The surface this nanobody covers is a patch of strands, loops and a short helical turn, with greasy side chains set among charged ones. It belongs to a surface-adhesin protein E-like domain-containing protein from an unclassified Limnohabitans.

Target: MKKVTALLVCLLLQPLGHAAWVYFDDGHGSSDDYYESTITPQGKTTVVKTFSAFSIVNRLPLYDAKVKGKVSQLVKFGSEQSSYEFDCKEKTVQLKSRVFYADREGKLVIISYKNNDKVIENDNSDFAKQFQKKPIYSDQSRNLKLMALACK

Starting nanobody: QVQLQESGGGLVQAGGSLRLSCAASGRTISDYIMGWFRQAPGKEREFVATINRSGDLTYYTDSVKGRFTISRDNAKNTVYLQMNSLKPDDTAVYYCAAADLLGGVIELPTLYNYWGQGTQVTVSS

Here is the predicted structure of the unmutated complex.
């Protein structure tokens, strides 16, 4: 059964003029992935919001404030919402924010991050590198799909 | 270790305002993600508001959005919760909390390492 049918049902249940979550297949199969239907250019760049609900157990490493690279806790989570900024001319992507939820429906927030948090901007750890601007290459299927939505 | 002391609670009429303060000692709050939680009798402790270490990212539970404001003053080593348009449902003991995590804002109480003793807020109808 095609996933397009599920997307149509979700859109029909929402009032006209409001954003909706639109399903897309990112090729991995461990999550249900959606993008927010309202995509707004912001000058040179365009922001795309995504939501992912995971069907497998995921654990989120939470890093210690003082000891570089030390994982303080592992916390189980069920979904995440992300905001990506695409530069269509330079073909780059940057994670701007990420919210982790305990549940699969995005109701119970655990922790939220954004890229312009000064602590994150000044850190060179693997954790902080998630928020750096990165080029998009031809083998990055998810990023290519999201860029196609951002750069129409 | 950081020690936290809440103040500013009390009795207020519905529609009124209170400002809670959380004074820290032992450590500077600039090293901590800060949060406010509340607990009504017979209920579990619930998240109210959180602010990141730099103060530029905040998050609120839905029932207080637009009415409550979390802020921090690192020079005074103090976190505030400005509570406007108070409702009887806001009646609870309010707790300040601090977390030793690298970045972000935190809604989950089990991720907070240090807790104050609480201050009572009572909103009469």
């Amino acid at each position: 059964m095609k996933k397009v049918t599920a997307l149509l049902v979700c859109l029909l249940l929402q009032p006209l003029g409001h954003a909706a979550w639109v399903y897309f297949d990112d090729g991995h199969g461990s999550s249900d992935d959606y993008y927010e239907s309202t995509i707004t250019p912001q000058g040179k760049t365009t922001v795309v919001k995504t939501f992912s609900a995971f069907s497998i157990v995921n654990r989120l490493p939470l890093y210690d404030a003082k000891v570089k690279g030390k994982v303080s806790q592992l916390v189980k989570f069920g979904s995440e919402q992300s905001s990506y900024e695409f530069d269509c001319k330079e073909k780059t992507v940057q994670l701007k924010s990420r919210v982790f939820y305990a549940d699969r429906e995005g109701k119970l927030v655990i922790i939220s991050y954004k890229n312009n948090d000064k602590v994150i901007e000044n850190d060179n750890s693997d954790f902080a590198k998630q928020f750096q601007k990165k080029p998009i290459y031809s083998d990055q299927s998810r990023n290519l799909k999201l860029m196609a939505l951002a750069c129409k | 270790q950081v020690q936290l002391q809440e103040s500013g609670g009390g009795l207020v009429q519905a529609g009124g305002s209170l400002r809670l303060s959380c004074a820290a000692s032992g450590r500077t709050i600039s090293d901590y993600i800060m949060g406010w939680f509340r607990q009504a009798p017979g209920k579990e402790r619930e998240f109210v508001a959180t602010i990141n270490r730099s103060g530029d990212l905040t998050y609120y539970t839905d029932s207080v959005k637009g009415r409550f404001t979390i802020s921090r003053d690192n020079a005074k080593n103090t976190v505030y919760l400005q509570m406007n348009s108070l409702k009887p449902d806001d009646t609870a003991v309010y707790y300040c909390a601090a977390a030793d995590l690298l970045g972000g804002v935190i809604e989950l109480p089990t991720l907070y390492n240090y807790w104050g003793q609480g201050t009572q807020v009572t909103v009469s109808s």

Residues are numbered sequentially along each chain, without an antibody numbering scheme. At the start, the binder's CDR3 forms backbone hydrogen bonds with the target's Y63, A65, I110 and S112, while CDR2 reaches the target's V109, K114, D117 and V119. Every structure and outcome here is computed, with no assay behind it. Replacements are always in the binder, and each variant is built on, and compared with, the running best.

## Variant 1: L101M

L101, in CDR3, packs against the target's L62. With methionine there, the design is a far poorer predicted binder. No reliable pose emerges, so we can only infer that a long, flexible chain suits this spot less than a compact, branched one.

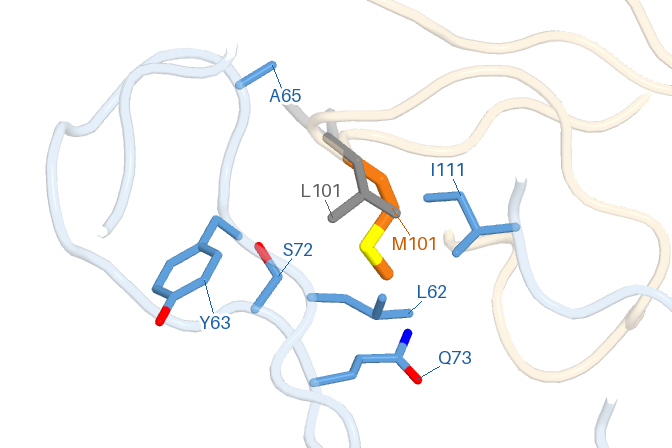
L101M near the target's L62, Y63 and A65, with the old side chain in gray, the new one in orange and target residues in blue. Throughout, dashed lines are the polar contacts of just the one model drawn; the text goes by what most predictions agree on, which may be fewer bonds.

## Variant 2: D100G+L101I

D100 makes a backbone-to-backbone hydrogen bond with the target's A65, and its neighbor L101 rests on the target's L62. This variant is predicted to bind more tightly and becomes the running best.

G100 and I101 preserve those contacts, and the binder's L102 now packs on A65 too. Isoleucine keeps a branched hydrocarbon against L62, while dropping the aspartate may ease repulsion from the target's D64. Either could be responsible.

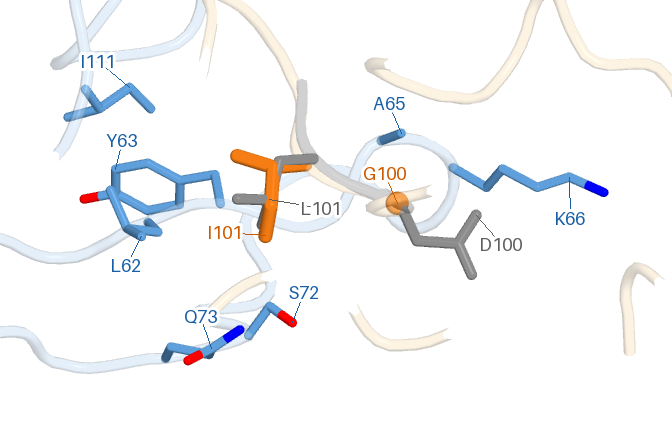
D100G+L101I beside the target's L62, A65 and K66.

## Variant 3: L108M

Further along CDR3, L108 lies against the target's I110. The replacement is predicted to destabilize the complex severely and is set aside. The binder has no dependable placement, leaving no contacts to explain why so mild a change costs so much.

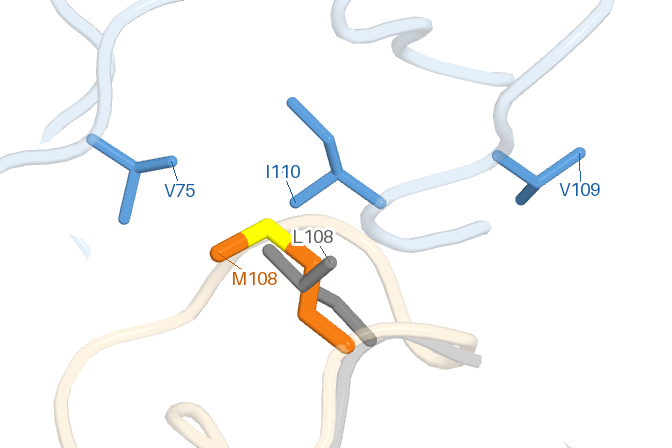
L108M by the target's V75, V109 and I110, with the variant overlaid on the earlier pose.

## Variant 4: N52T+G104L

N52, in CDR2, hydrogen-bonds to the target's D117. G104, in CDR3, skims that residue and the target's I111, S112 and Y113. The pair is predicted to bind much more weakly, and its pose is uncertain. Leucine may crowd a place where glycine lets the loop lie close, or the shorter threonine may fail to reach D117.

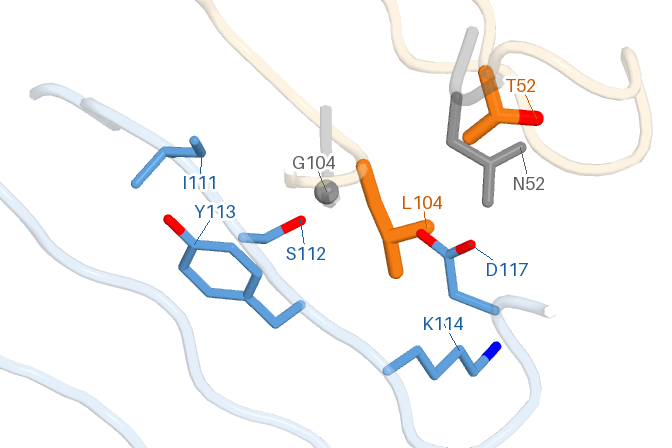
N52T+G104L near the target's I111, Y113 and D117.

## Variant 5: L102K+L108M

L102 pairs its backbone with the target's Y63 and packs on Y63, A65 and V119, while L108 sits on the target's I110. The result is a better predicted binder, and both replacements carry forward.

K102 keeps both the backbone bond and the packing with Y63, and adds a salt bridge to the target's D123. M108 packs on I110 and bonds to its backbone. In CDR2, R53 moves from the target's V119 to A65, and Y59 picks up the target's K114.

L108M alone fared badly on this same background, so adding K102 is what turns the result around. Lysine plausibly suits the site because its hydrocarbon stem can lie on the tyrosine while its charged tip reaches the aspartate.

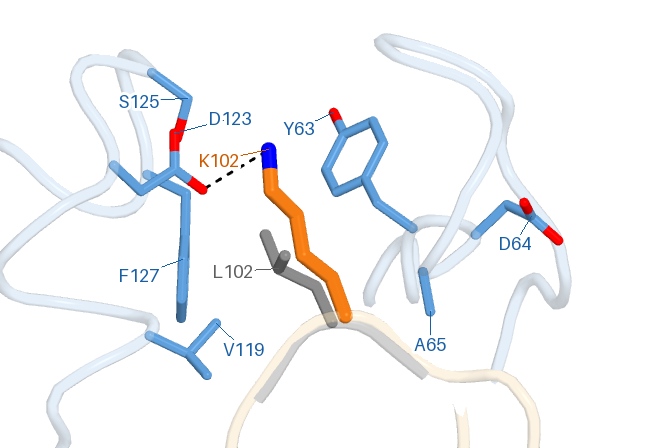
L102K among the target's Y63, V119 and D123.

## Variant 6: N52Y+S54I

In CDR2, N52 hydrogen-bonds to the target's D117, and S54 grazes D117 and K118. This design is predicted to bind more weakly, so the running best stands.

Y52 only brushes the target's V119, and I54 finds no lasting partner. The binder's L57 and Y59 also lose their packing on the target's K114 and S112. The bulkier side chains may push CDR2 off this polar edge, a loss that easing the repulsion between binder D56 and target D117 evidently does not offset.

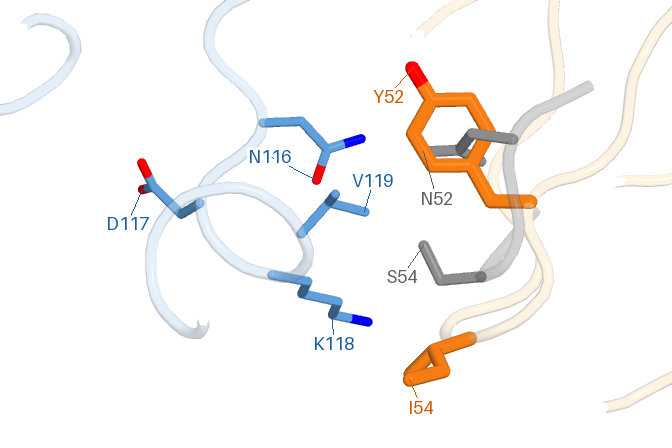
N52Y+S54I facing the target's D117, K118 and V119.

## Variant 7: L111I

The binder's L111, late in CDR3, packs on the target's L62 and uses its backbone to hydrogen-bond to the target's Q73. Isoleucine is predicted to stabilize the complex, giving a new running best.

It retains those contacts and extends its packing to the target's Q73 and V75. This replacement comes alone, so the credit is clear. Branching closer to the backbone probably fits the patch more snugly at the same size.

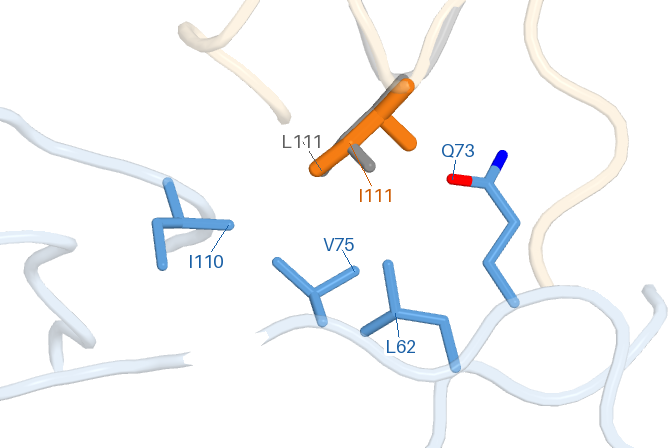
L111I against the target's L62, Q73 and V75.

## Variant 8: R53A+Y59E+G100R

In CDR2, R53 packs on the target's A65 and Y59 on its S112. In CDR3, G100 holds the backbone bond with A65. Together the replacements make a better predicted binder, which takes over as the running best.

R100 keeps the backbone bond, forms a salt bridge with the target's D64 and packs on its K66. Neither A53 nor E59 touches the target consistently, and the binder's V105 stops packing on S112. The arginine is the most visible gain, but its contribution cannot be separated from the CDR2 changes.

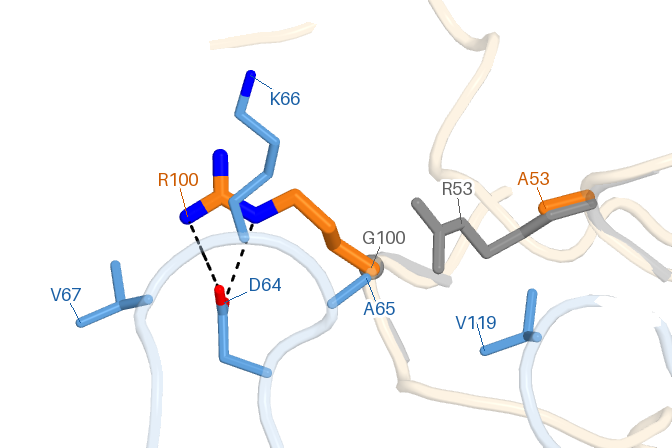
G100R and R53A near the target's D64, A65 and K66.

## Variant 9: S54H+R100K+V105Y

S54 lightly touches the target's K118, R100 engages its D64, A65 and K66, and V105 pairs backbones with its S112. Predicted binding is far weaker, with no trustworthy pose. Lysine preserves the positive charge, so a tyrosine ring crowding the backbone pairing is a reasonable suspect, though any of the replacements could be at fault.

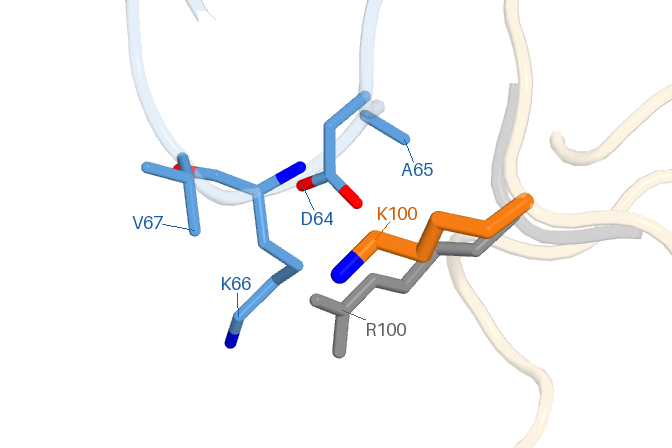
R100K by the target's D64, A65 and K66, with the variant superimposed on the earlier pose.

## Variant 10: V105L+I111P

V105 is backbone-bonded to the target's S112, and the binder's I111 contacts the target's L62, Q73 and V75. The variant is a much poorer predicted binder and finds no convincing position. Proline lacks a backbone NH and would probably cover less of that patch. Leucine also favors an extended backbone less than valine does, so both may contribute.

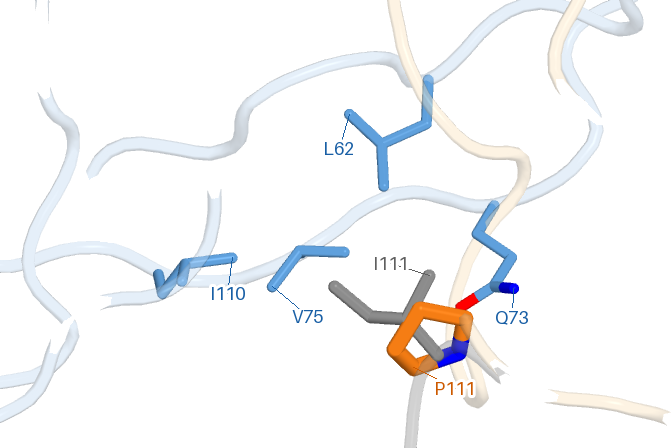
I111P near the target's L62, Q73 and V75, with the variant placed on the earlier pose.

## Variant 11: I101Y+G103W

I101 packs on the target's L62, while G103 passes lightly over the target's I111, Y113, D117, V119 and I120. The aromatic pair is predicted to destabilize the complex greatly, and the pose becomes unreliable. There is probably too little room for one or both rings where the loop runs so near the surface.

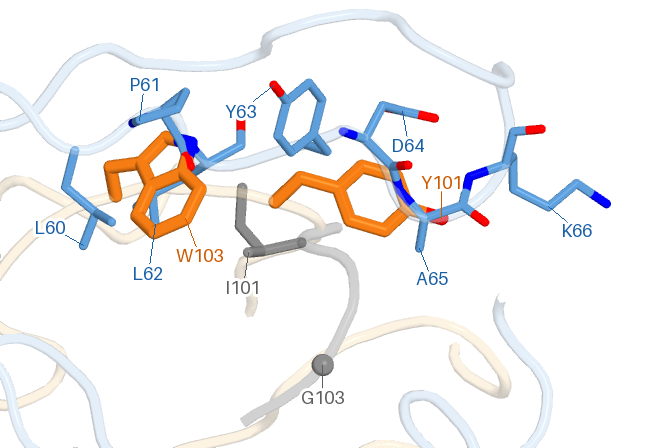
I101Y+G103W around the target's L62, Y63 and A65, with the variant overlaid on the earlier pose.

## Variant 12: K102R+G104P

K102 holds the target's Y63 and D123, and the backbone of G104 hydrogen-bonds to the target's D117. This variant is predicted to bind far more weakly.

R102 keeps the Y63 contacts and packs on the target's A65, V119 and D123, but the salt bridge is gone. P104 packs on the target's I111 and Y113 and, having no backbone NH, loses the D117 bond. The binder's M108 also loses its backbone bond with target I110, and L57 leaves target K114. The added packing apparently cannot pay for the lost polar contacts.

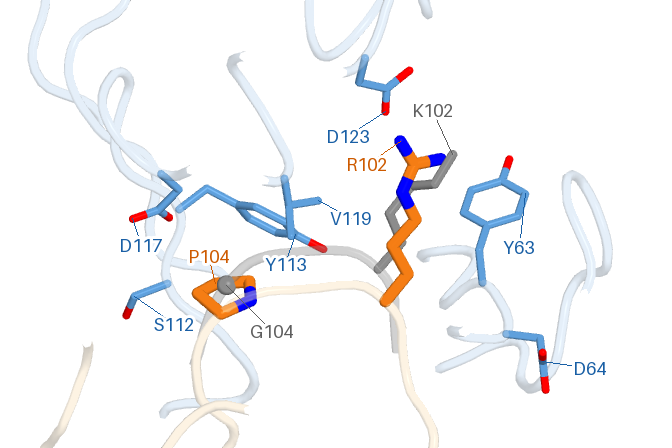
K102R+G104P alongside the target's Y63, Y113, D117 and D123.

## Variant 13: R100P+T110E

R100 contacts the target's D64, A65 and K66, and the binder's T110 just reaches the target's Q73. The design is a far poorer predicted binder, without a credible pose. Proline removes the salt bridge and may disrupt the backbone bond to A65, though the glutamate's effect is unknown.

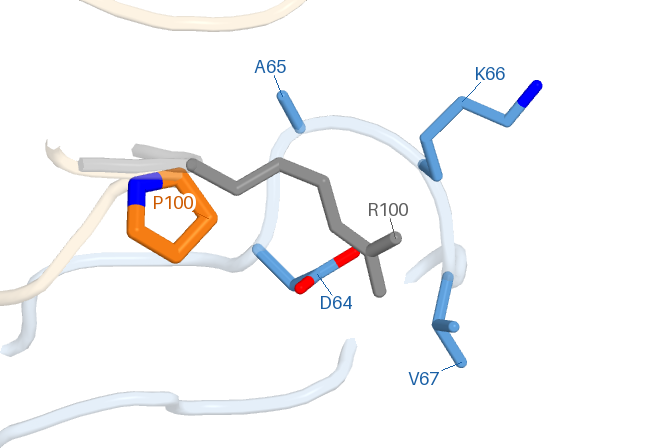
R100P by the target's D64, A65 and K66, with the variant set onto the earlier pose.

## Variant 14: D31V+L57K+R100N

D31, in CDR1, forms a salt bridge with the target's K66, L57 packs on the target's K114, and R100 bridges to its D64. Predicted binding is essentially unchanged, and the running best stays.

V31 packs on the target's A65 and K66, and K57 keeps K114 while hydrogen-bonding to the target's N116. N100 hydrogen-bonds to D64 and the A65 backbone, and the binder's S54 settles against the target's K118. These contacts seem to compensate for the lost salt bridges, so a positive charge at position 100 is not essential in this combination.

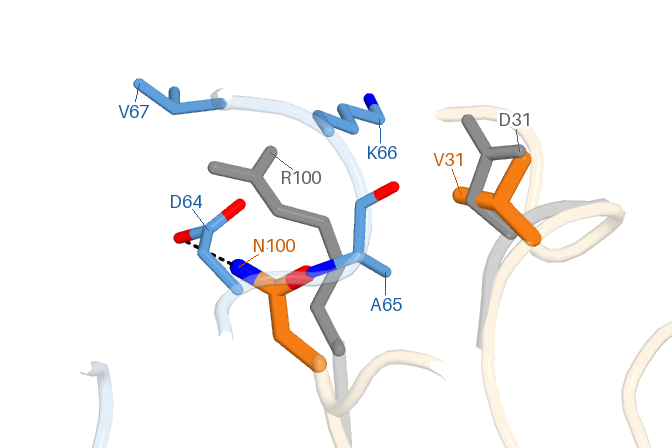
R100N and D31V beside the target's D64, A65 and K66.

## Variant 15: S54N+I106L+N113K

I106 packs on the target's I111, while S54 and N113 only skirt the target's K118 and Q73, respectively. The replacements are predicted to destabilize the complex markedly. The binder shifts to a different pose, in which none of the new residues keeps a steady contact. Reshaping position 106 may loosen the hold on the strand, but it is not tested alone.

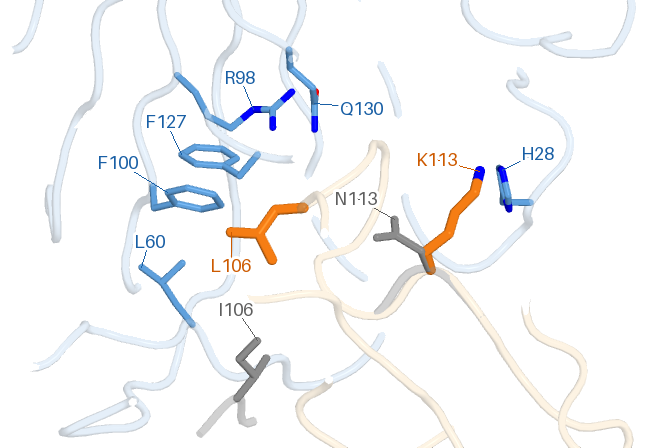
I106L and N113K with the target's H28, L60, F100 and F127, the previous binder overlaid on the variant's pose.

## What this target wants

The best design overall is variant 8, which carries R53A, Y59E, D100R, L101I, L102K, L108M and L111I relative to the start. It is predicted to bind far more tightly, with a confidently modelled interface.

Final nanobody: QVQLQESGGGLVQAGGSLRLSCAASGRTISDYIMGWFRQAPGKEREFVATINASGDLTEYTDSVKGRFTISRDNAKNTVYLQMNSLKPDDTAVYYCAAARIKGGVIEMPTIYNYWGQGTQVTVSS

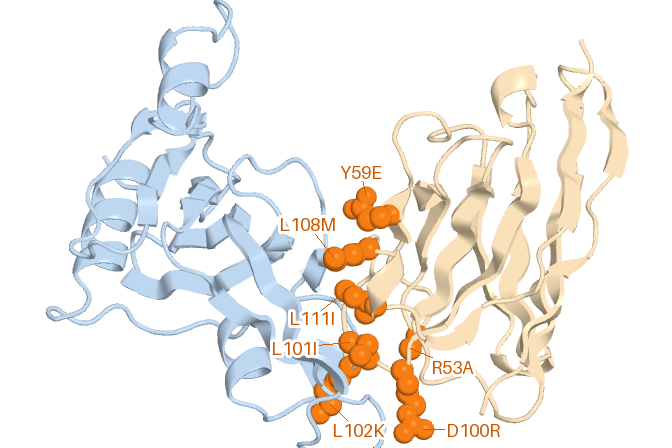
The final complex, with the target in pale blue, the binder in pale orange and side chains that differ from the start as orange spheres.

The predictions favor a CDR3 that lies close along the target, bonding backbone to backbone with its A65, Y63, S112 and I110 through binder positions 100, 102, 105 and 108. Branched hydrophobic side chains provide the packing: isoleucine at 101 against the target's L62, at 106 against its I111, and at 111 against its L62, Q73 and V75. Methionine at 108 covers the target's I110, though it fares well only alongside K102.

Around that core, the favored design matches charges: binder K102 with target D123, R100 with D64, and D31 with K66. The last two pairings appear replaceable when other contacts compensate.

The predictions argue against methionine at 101, filling the glycines at 103 and 104, prolines in CDR3, larger residues at 105, and bulk at 52 and 54. Most of these appear only in combinations, so they are cautions about each position more than firm rules.